The target was a bacterial DUF5615 domain-containing protein.

Target sequence: MKLTDYPLLTDENIDSVVTSFLRAAGFDVLNVVEKGLQGSSDQSLLELAVSQGRVVITHDSDFGALVIGQHQPVIGIVYLRPGHIDSQFTIESLQALLDQELELPSSFLIAVRRNGLDITIRVRDLTR

Starting minibinder: PEVILQLRAIKHDGNLKTIDAYKLYSDGTVILRQEHYRDGVFQGATIREVPFQEFEDEKAIENQ

A model of the two together, with the target as the first chain:
Amino acid sequence: MKLTDYPLLTDENIDSVVTSFLRAAGFDVLNVVEKGLQGSSDQSLLELAVSQGRVVITHDSDFGALVIGQHQPVIGIVYLRPGHIDSQFTIESLQALLDQELELPSSFLIAVRRNGLDITIRVRDLTR
Amino acid sequence: PEVILQLRAIKHDGNLKTIDAYKLYSDGTVILRQEHYRDGVFQGATIREVPFQEFEDEKAIENQ
């Protein structure tokens, strides 16, 4: 499956302009702030995402720790670095990810890192 | 063998873009596909098996 096959969940750390970009790109996005879910535990957000078939988009490294260290079930996570910088850079990183048209395993962690003009994308198969 | 890890490094130098796409397989094989673009236009690609150390070096650069 490709990333475009999944509905998304954006957590409270994802700027609203990033959520708007994803919707304009054709995604069904559940935004945590819009639903009044800010303050929910990371575990509760992962459970909600799984229940709705959603991939989580986040700047928070704690989601990765839950799925790797505690084996929390997920469909997928897209972890974007850095997080506290101009949202245009986050949008560019997401566009670069979408342009790759990656074939994804049934459960995955994607880490996208931007450093200057360079973007690195790592895909980890969580079923292994 | 199955792909257990993918790494893509997208590097820009003016009007040139290089995409280095590594796949690590379950048997320890590393395949690199390297794509070259000029002004957004695809110029060509190479595919080769590479030593595991080259893959580890690319990961180390990414983590800096």

All structures and effects on binding described here were computed, and none was measured in a laboratory.

With E62D in place, the target was predicted to be engaged far worse than by the reference, meaning the best design so far, here the starting one. In the binder's helix, Glu62 had formed a salt bridge with target Arg122, rested against Thr120 and hydrogen-bonded through its backbone to Arg113. Aspartate kept the charge on a shorter side chain, but no reliable complex emerged, so the cause remained uncertain.

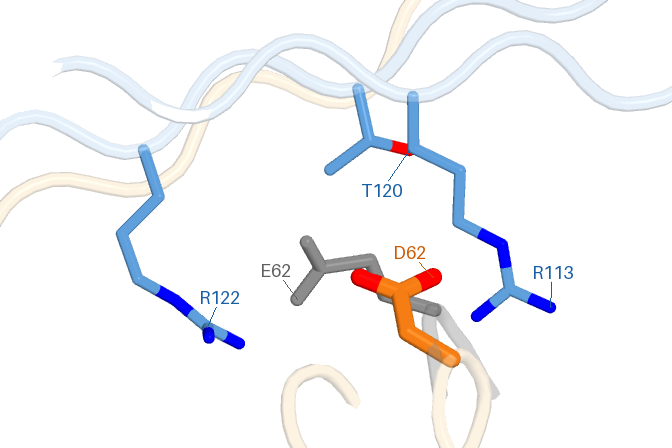
E62D laid onto the reference's pose near target Arg113, Thr120 and Arg122, with the old side chain gray, the new one orange and target residues blue. Only one of the repeated predictions is pictured each time, with dashes for its possible hydrogen bonds; the text counts only contacts that most of the models share.

Once E62F was made, the binder was expected to grip the target more loosely than the reference did. This variant gave up the charge and could not be placed with confidence either. The starting interface may have depended on the glutamate's salt bridge.

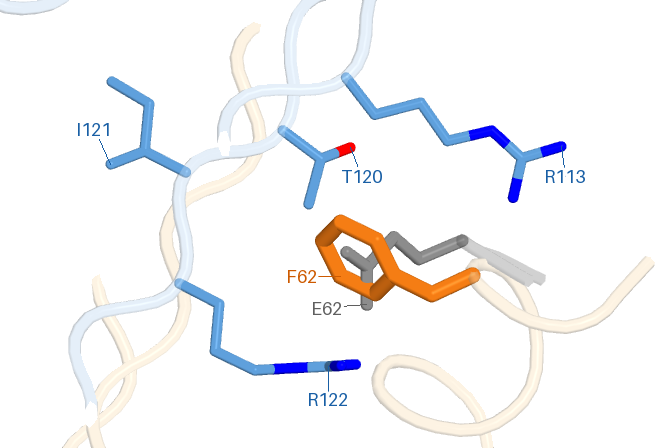
E62F laid onto the reference's pose near target Arg113, Thr120, Ile121 and Arg122.

The binder was changed by R8E/K59Q/Q64I, and predicted binding was impaired. On its first strand, Arg8 had touched target Gln100 and Leu102 and paired its backbone with Ile121, whereas binder Lys59 and Gln64 had only grazed the target. With no dependable structure, the loss could not be assigned to any one edit.

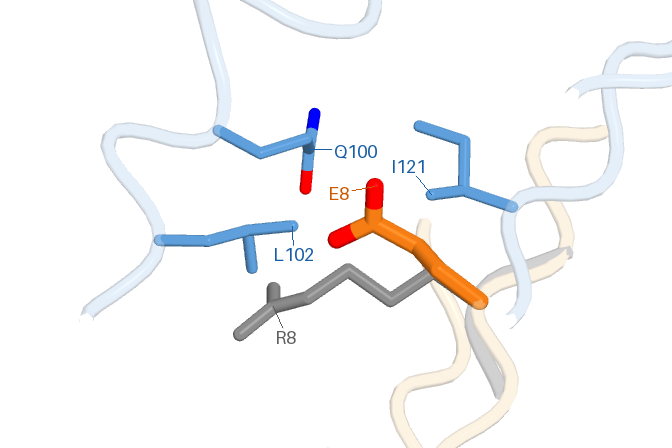
R8E laid onto the reference's pose near target Gln100, Leu102 and Ile121.

With R8I in place, modelled engagement was far better than for the reference. The binder gave up a hydrogen bond to target Gln100, but isoleucine nestled against both Leu102 and Ile121 and kept the backbone pairing. Binder Ile4 also gained a backbone hydrogen bond with target Asp125. A branched, nonpolar residue that favors strands probably suited this hydrophobic patch better than a flexible, charged one. This variant became the reference.

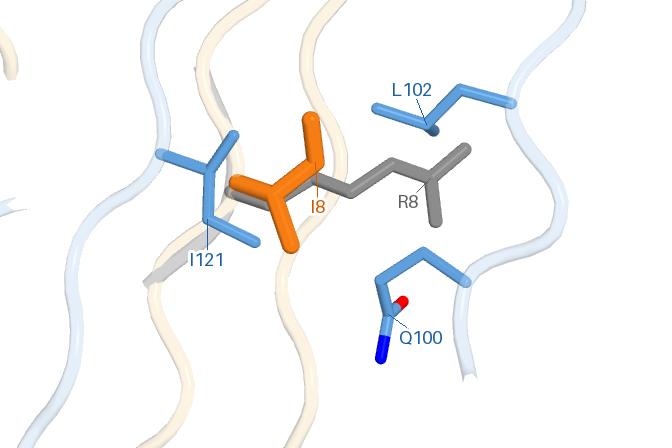
R8I beside target Gln100, Leu102 and Ile121.

Once E62F was made in this new background, the predicted grip was about as tight as the reference's. Binder Phe62 lay against target Thr120 and Ile121, and the backbone bond to Arg113 disappeared. In this reference Glu62 no longer formed its salt bridge, which may explain why a previously harmful edit was tolerated. It was not retained.

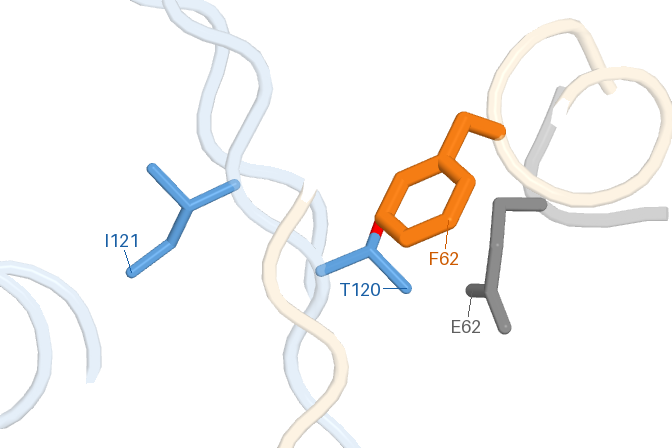
E62F beside target Thr120 and Ile121.

The edit Q6K was introduced, and computed binding was impaired. Like Gln6 on the binder's first strand, lysine paired with and leaned on target Val123, and it added a hydrogen bond to the backbone of Glu103. Binder Ile8 gained contact with target Gln100, but binder Ile4 lost its backbone bond with target Asp125. That lost pairing may have outweighed the additions.

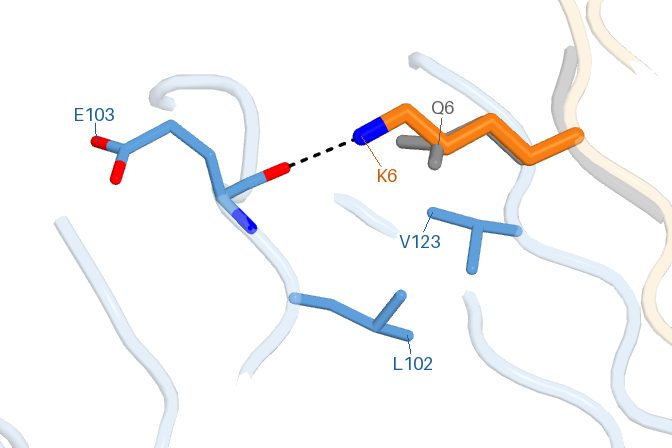
Q6K beside target Leu102, Glu103 and Val123.

With I4Y/I8N in place, the target was predicted to be engaged far worse than by the reference. Binder Tyr4 preserved the contacts with target Asp125 and Arg128. Binder Asn8 hydrogen-bonded to target Gln100 but no longer covered the side chains of Leu102 and Ile121. This loss of hydrophobic contact was the likelier cause, although the edits were not separated.

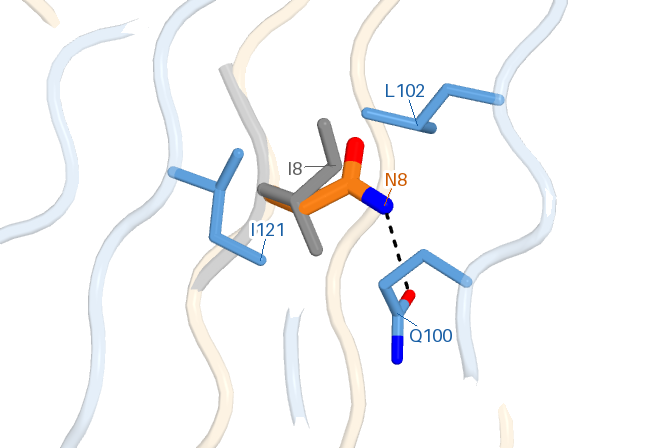
I8N beside target Gln100, Leu102 and Ile121.

Once Q6D was made, the binder was expected to hold the target far more loosely than the reference did. Its contacts with target Val123 were unchanged and offered no explanation. Aspartate is generally a poor strand former, however, and its charge may have been unwelcome near target Glu103.

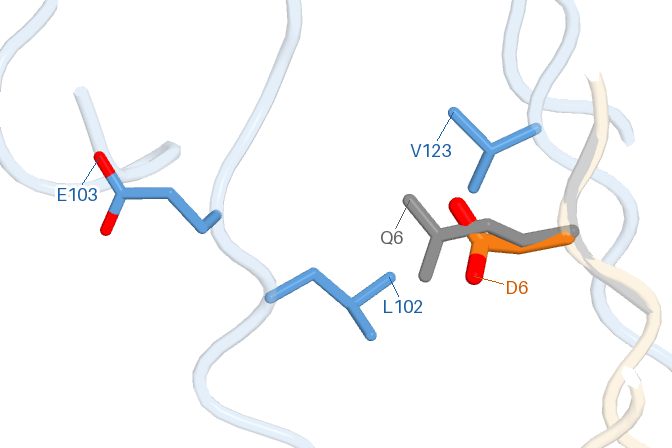
Q6D beside target Leu102, Glu103 and Val123.

The binder was changed by E62S/Q64D, with no net effect on predicted binding. Its Ser62 still touched target Thr120 and exchanged the backbone bond to Arg113 for a hydrogen bond to Arg122. In the binder's tail, the backbone of residue 64 switched from target Arg113 to Arg81, which binder Asn63 also reached. These polar exchanges apparently balanced, and the reference stood.

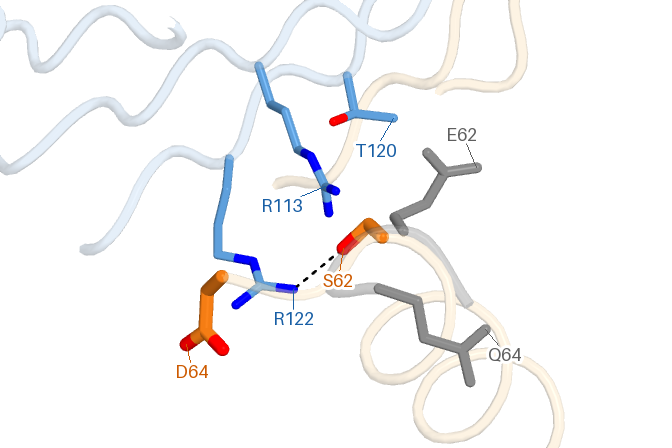
E62S/Q64D beside target Arg113, Thr120 and Arg122.

With K11Q/I19S/E62R in place, computed engagement was worse than for the reference. The edited positions kept their contacts: binder residue 11 with target Asp118, residue 19 faintly with Gln100, and residue 62 with Arg113 and Thr120. Binder Ile10, however, lost its packing against target Ile119. An added positive charge among the target's arginines may also have hurt, but no edit was isolated.

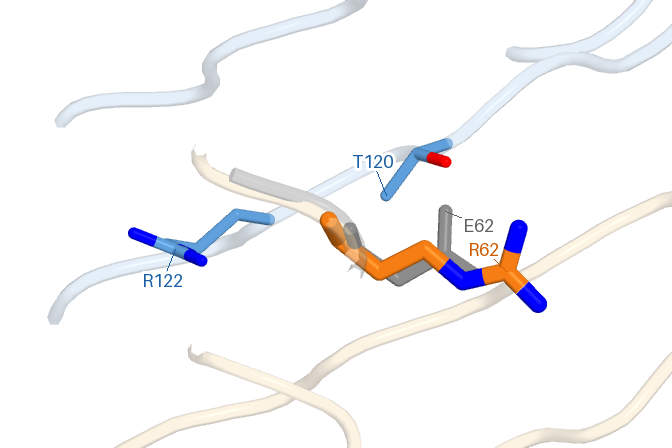
E62R beside target Thr120 and Arg122.

Once L7F/I8A/D39N was made, the modelled grip was far looser than the reference's, and no trustworthy arrangement was found. Binder Leu7 had only brushed target Ile121 and Arg122, and Asp39, in a binder loop, had made no lasting contact. Trimming binder Ile8 to a methyl group plausibly uncovered target Leu102 and Ile121, though the other edits could have contributed.

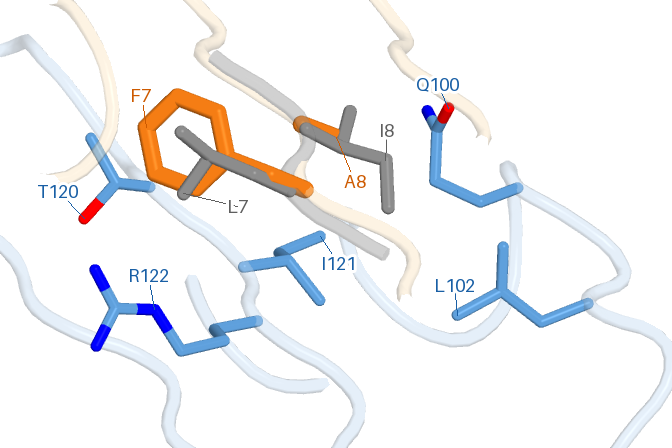
L7F/I8A beside target Gln100, Leu102, Thr120, Ile121 and Arg122.

The edits Q6V/K11R were introduced, and expected binding stayed about the same. On the binder's first strand, Val6 kept the contacts with target Val123, as Arg11 did with target Asp118. Binder Ile8 shifted its packing from target Ile121 to Gln100. The glutamine's amide thus seemed dispensable, but neither edit was carried forward.

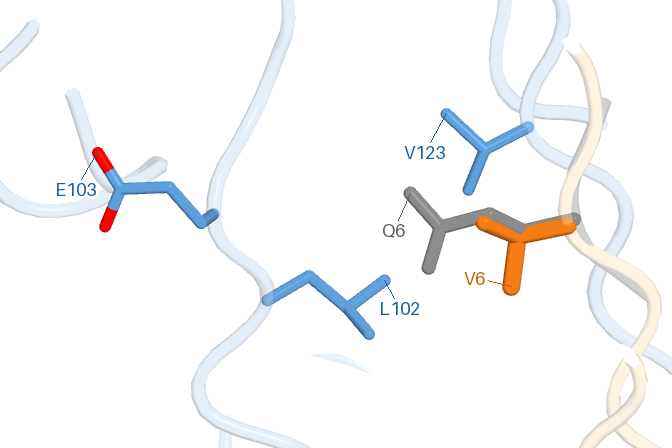
Q6V beside target Leu102, Glu103 and Val123.

With L5E/E62F in place, the target was predicted to be engaged better than by the reference. Binder Leu5 had lain against target Arg122 and Arg124 without complementing their charge, whereas Glu5 formed a salt bridge with Arg122 and still touched Arg124. Binder Phe62 now settled among target Ala111, Arg113, Thr120 and Arg122, its backbone bonding to Arg81 and Arg113. Binder Leu7 and Ile61 also gained contacts, with target Thr120 and Arg113 respectively. Because E62F alone had been neutral in the same background, the gain appeared to require L5E, acting by itself or together with the ring. This variant became the reference.

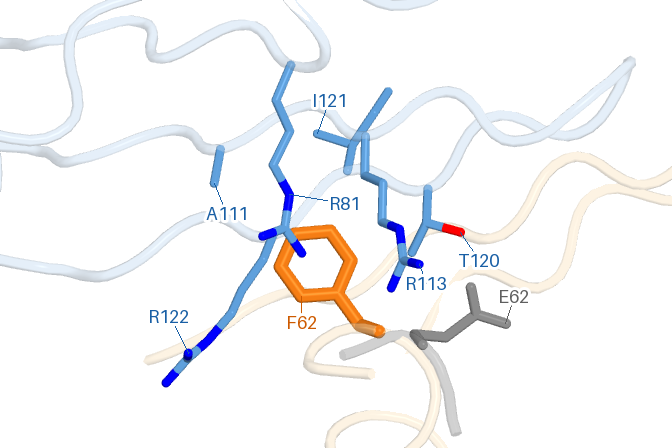
E62F beside target Arg81, Ala111, Arg113, Thr120 and Arg122.

Once A9P was made, the binder was expected to grip more tightly than the reference did. Its Ala9 had scarcely reached target Ile119 and Thr120, while the proline ring pressed against Thr120. Binder Glu2 also ceased to sit near the like-charged target Asp125, although binder Ile8 and Ile10 lost packing against target Ile121 and Ile119. Proline often disrupts strands, but here it may have added contact while fixing a suitable backbone shape. The edit joined the reference.

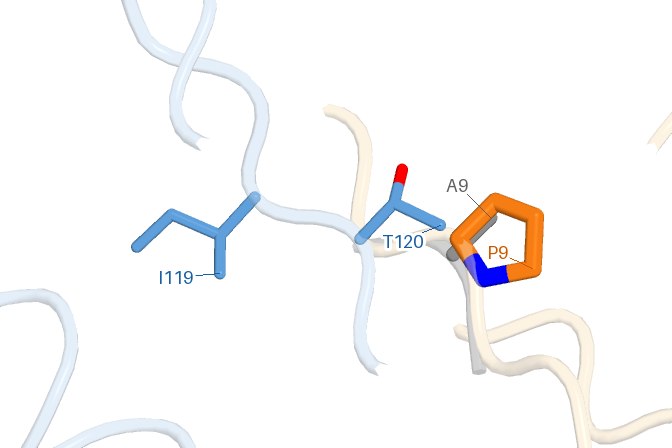
A9P beside target Ile119 and Thr120.

The binder was changed by I8E, and a large impairment was predicted. Its Ile8 had rested on target Leu102 and paired with Ile121, but the variant had no convincing placement. Burying a carboxylate against such nonpolar residues would probably have been costly.

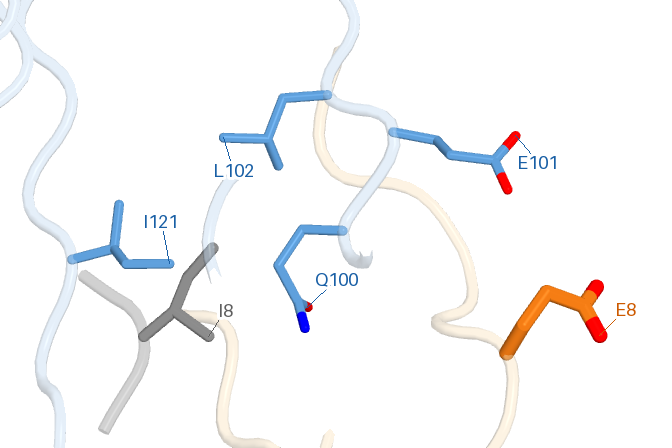
I8E laid onto the reference's pose near target Gln100, Glu101, Leu102 and Ile121.

With Q6R in place, the target was engaged about as well as by the reference, according to the prediction. Binder Arg6 retained the backbone pairing and side-chain contact with target Val123. Positive charge alone was therefore unlikely to explain the earlier result with lysine, although the backgrounds differed. The reference was kept.

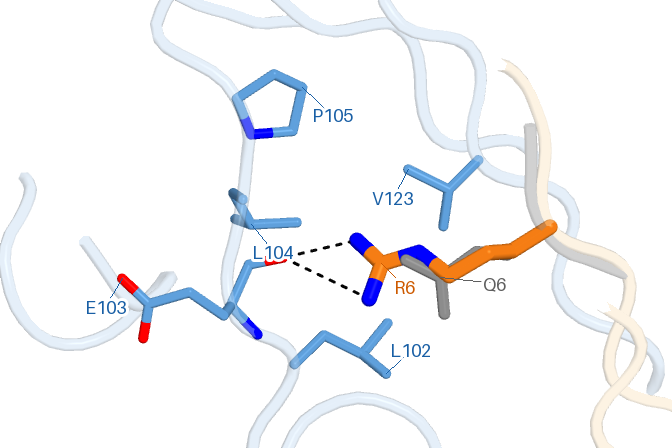
Q6R beside target Leu102, Glu103, Leu104, Pro105 and Val123.

Once I8P was made, the computed grip was far looser than the reference's, and the complex could not be modelled reliably. Proline lacks the amide hydrogen used in strand pairing. Binder residue 8, unlike residue 9, had bonded to the target's backbone, at Ile121, which probably explains why proline fared so differently at neighboring positions.

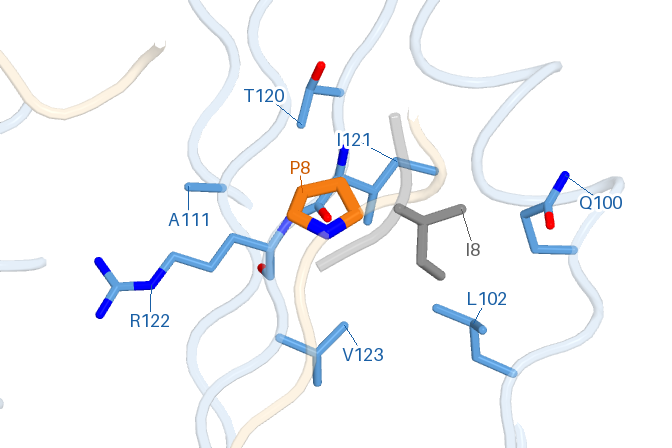
I8P laid onto the reference's pose near target residues including Gln100, Leu102 and Ile121.

The edits E2R/F52L/K59L were introduced, and predicted binding was enhanced. In the binder's opening loop, residue 2 traded a salt bridge with target Arg128 for one with Asp125, and binder Ile4 also lost contact with that arginine. In the binder's helix, Leu59 lay against target Arg122 as lysine had, but without the like charge. Binder residue 52 made no persistent contact before or after. Better charge matching was a plausible cause, though no single edit could be credited. All three entered the reference.

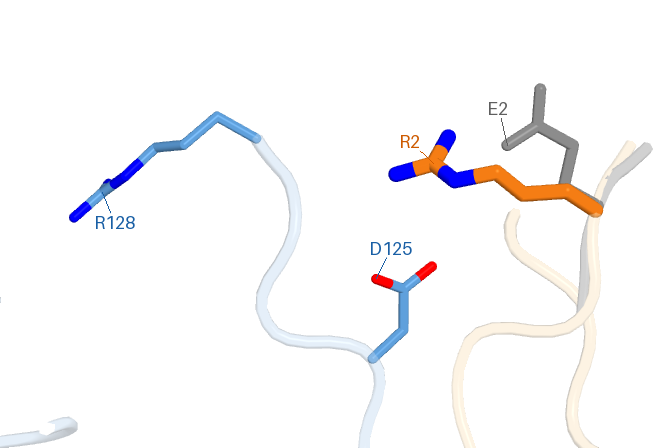
E2R beside target Asp125 and Arg128.

With I4N/F62M in place, modelled engagement roughly matched that of the reference. Binder Asn4 kept the backbone bond with target Asp125, and binder Met62 reproduced the phenylalanine's contacts, suggesting that an aromatic ring was not essential. Binder His12 gained packing against target Leu117, while binder Pro9 lost it against target Thr120. The edits were not adopted.

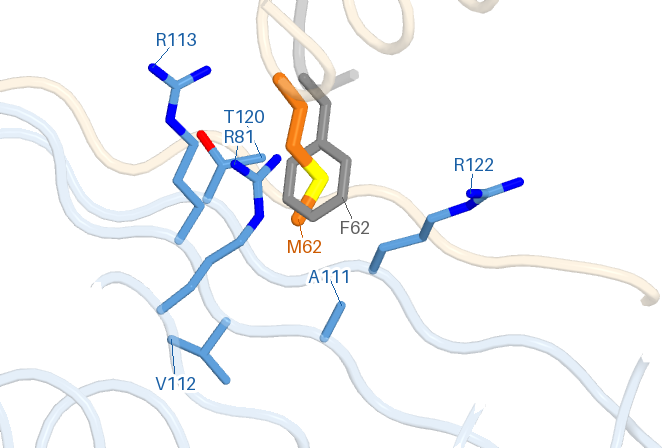
F62M beside target Arg81, Ala111, Arg113, Thr120 and Arg122.

The best design overall carried E2R/L5E/R8I/A9P/F52L/K59L/E62F. It was predicted to bind far better than the start, and its interface was modelled with confidence.

Final sequence: PRVIEQLIPIKHDGNLKTIDAYKLYSDGTVILRQEHYRDGVFQGATIREVPLQEFEDELAIFNQ

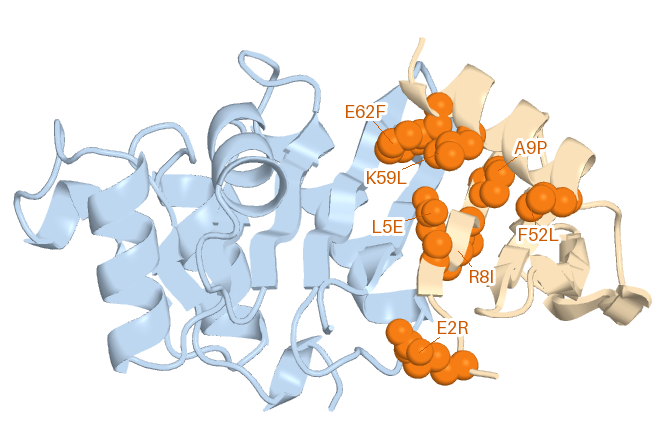
The whole final complex, with the target pale blue, the binder pale orange and side chains that differ from the start as orange spheres.

The predictions favored a binder whose first strand paired through residues 4, 6, 8 and 10 with the backbone of target Asp125, Val123, Ile121 and Ile119. The clearest side-chain preference was for a branched hydrophobic residue, isoleucine, at binder position 8 beside target Leu102. Proline was favored at position 9, against target Thr120, while position 6 accepted glutamine, valine or arginine.

Around that strand, the predictions favored complementary charge and nonpolar packing, though this evidence came from combined edits. The preferred binder had an acid at position 5 and leucine at 59 beside target Arg122, a base at 2 facing target Asp125, and phenylalanine or methionine at 62 once the strand was well anchored. The choices to avoid were charged residues or proline at 8, probably small or polar residues there as well, aspartate or lysine at 6, and, at least in the starting background, aspartate at 62.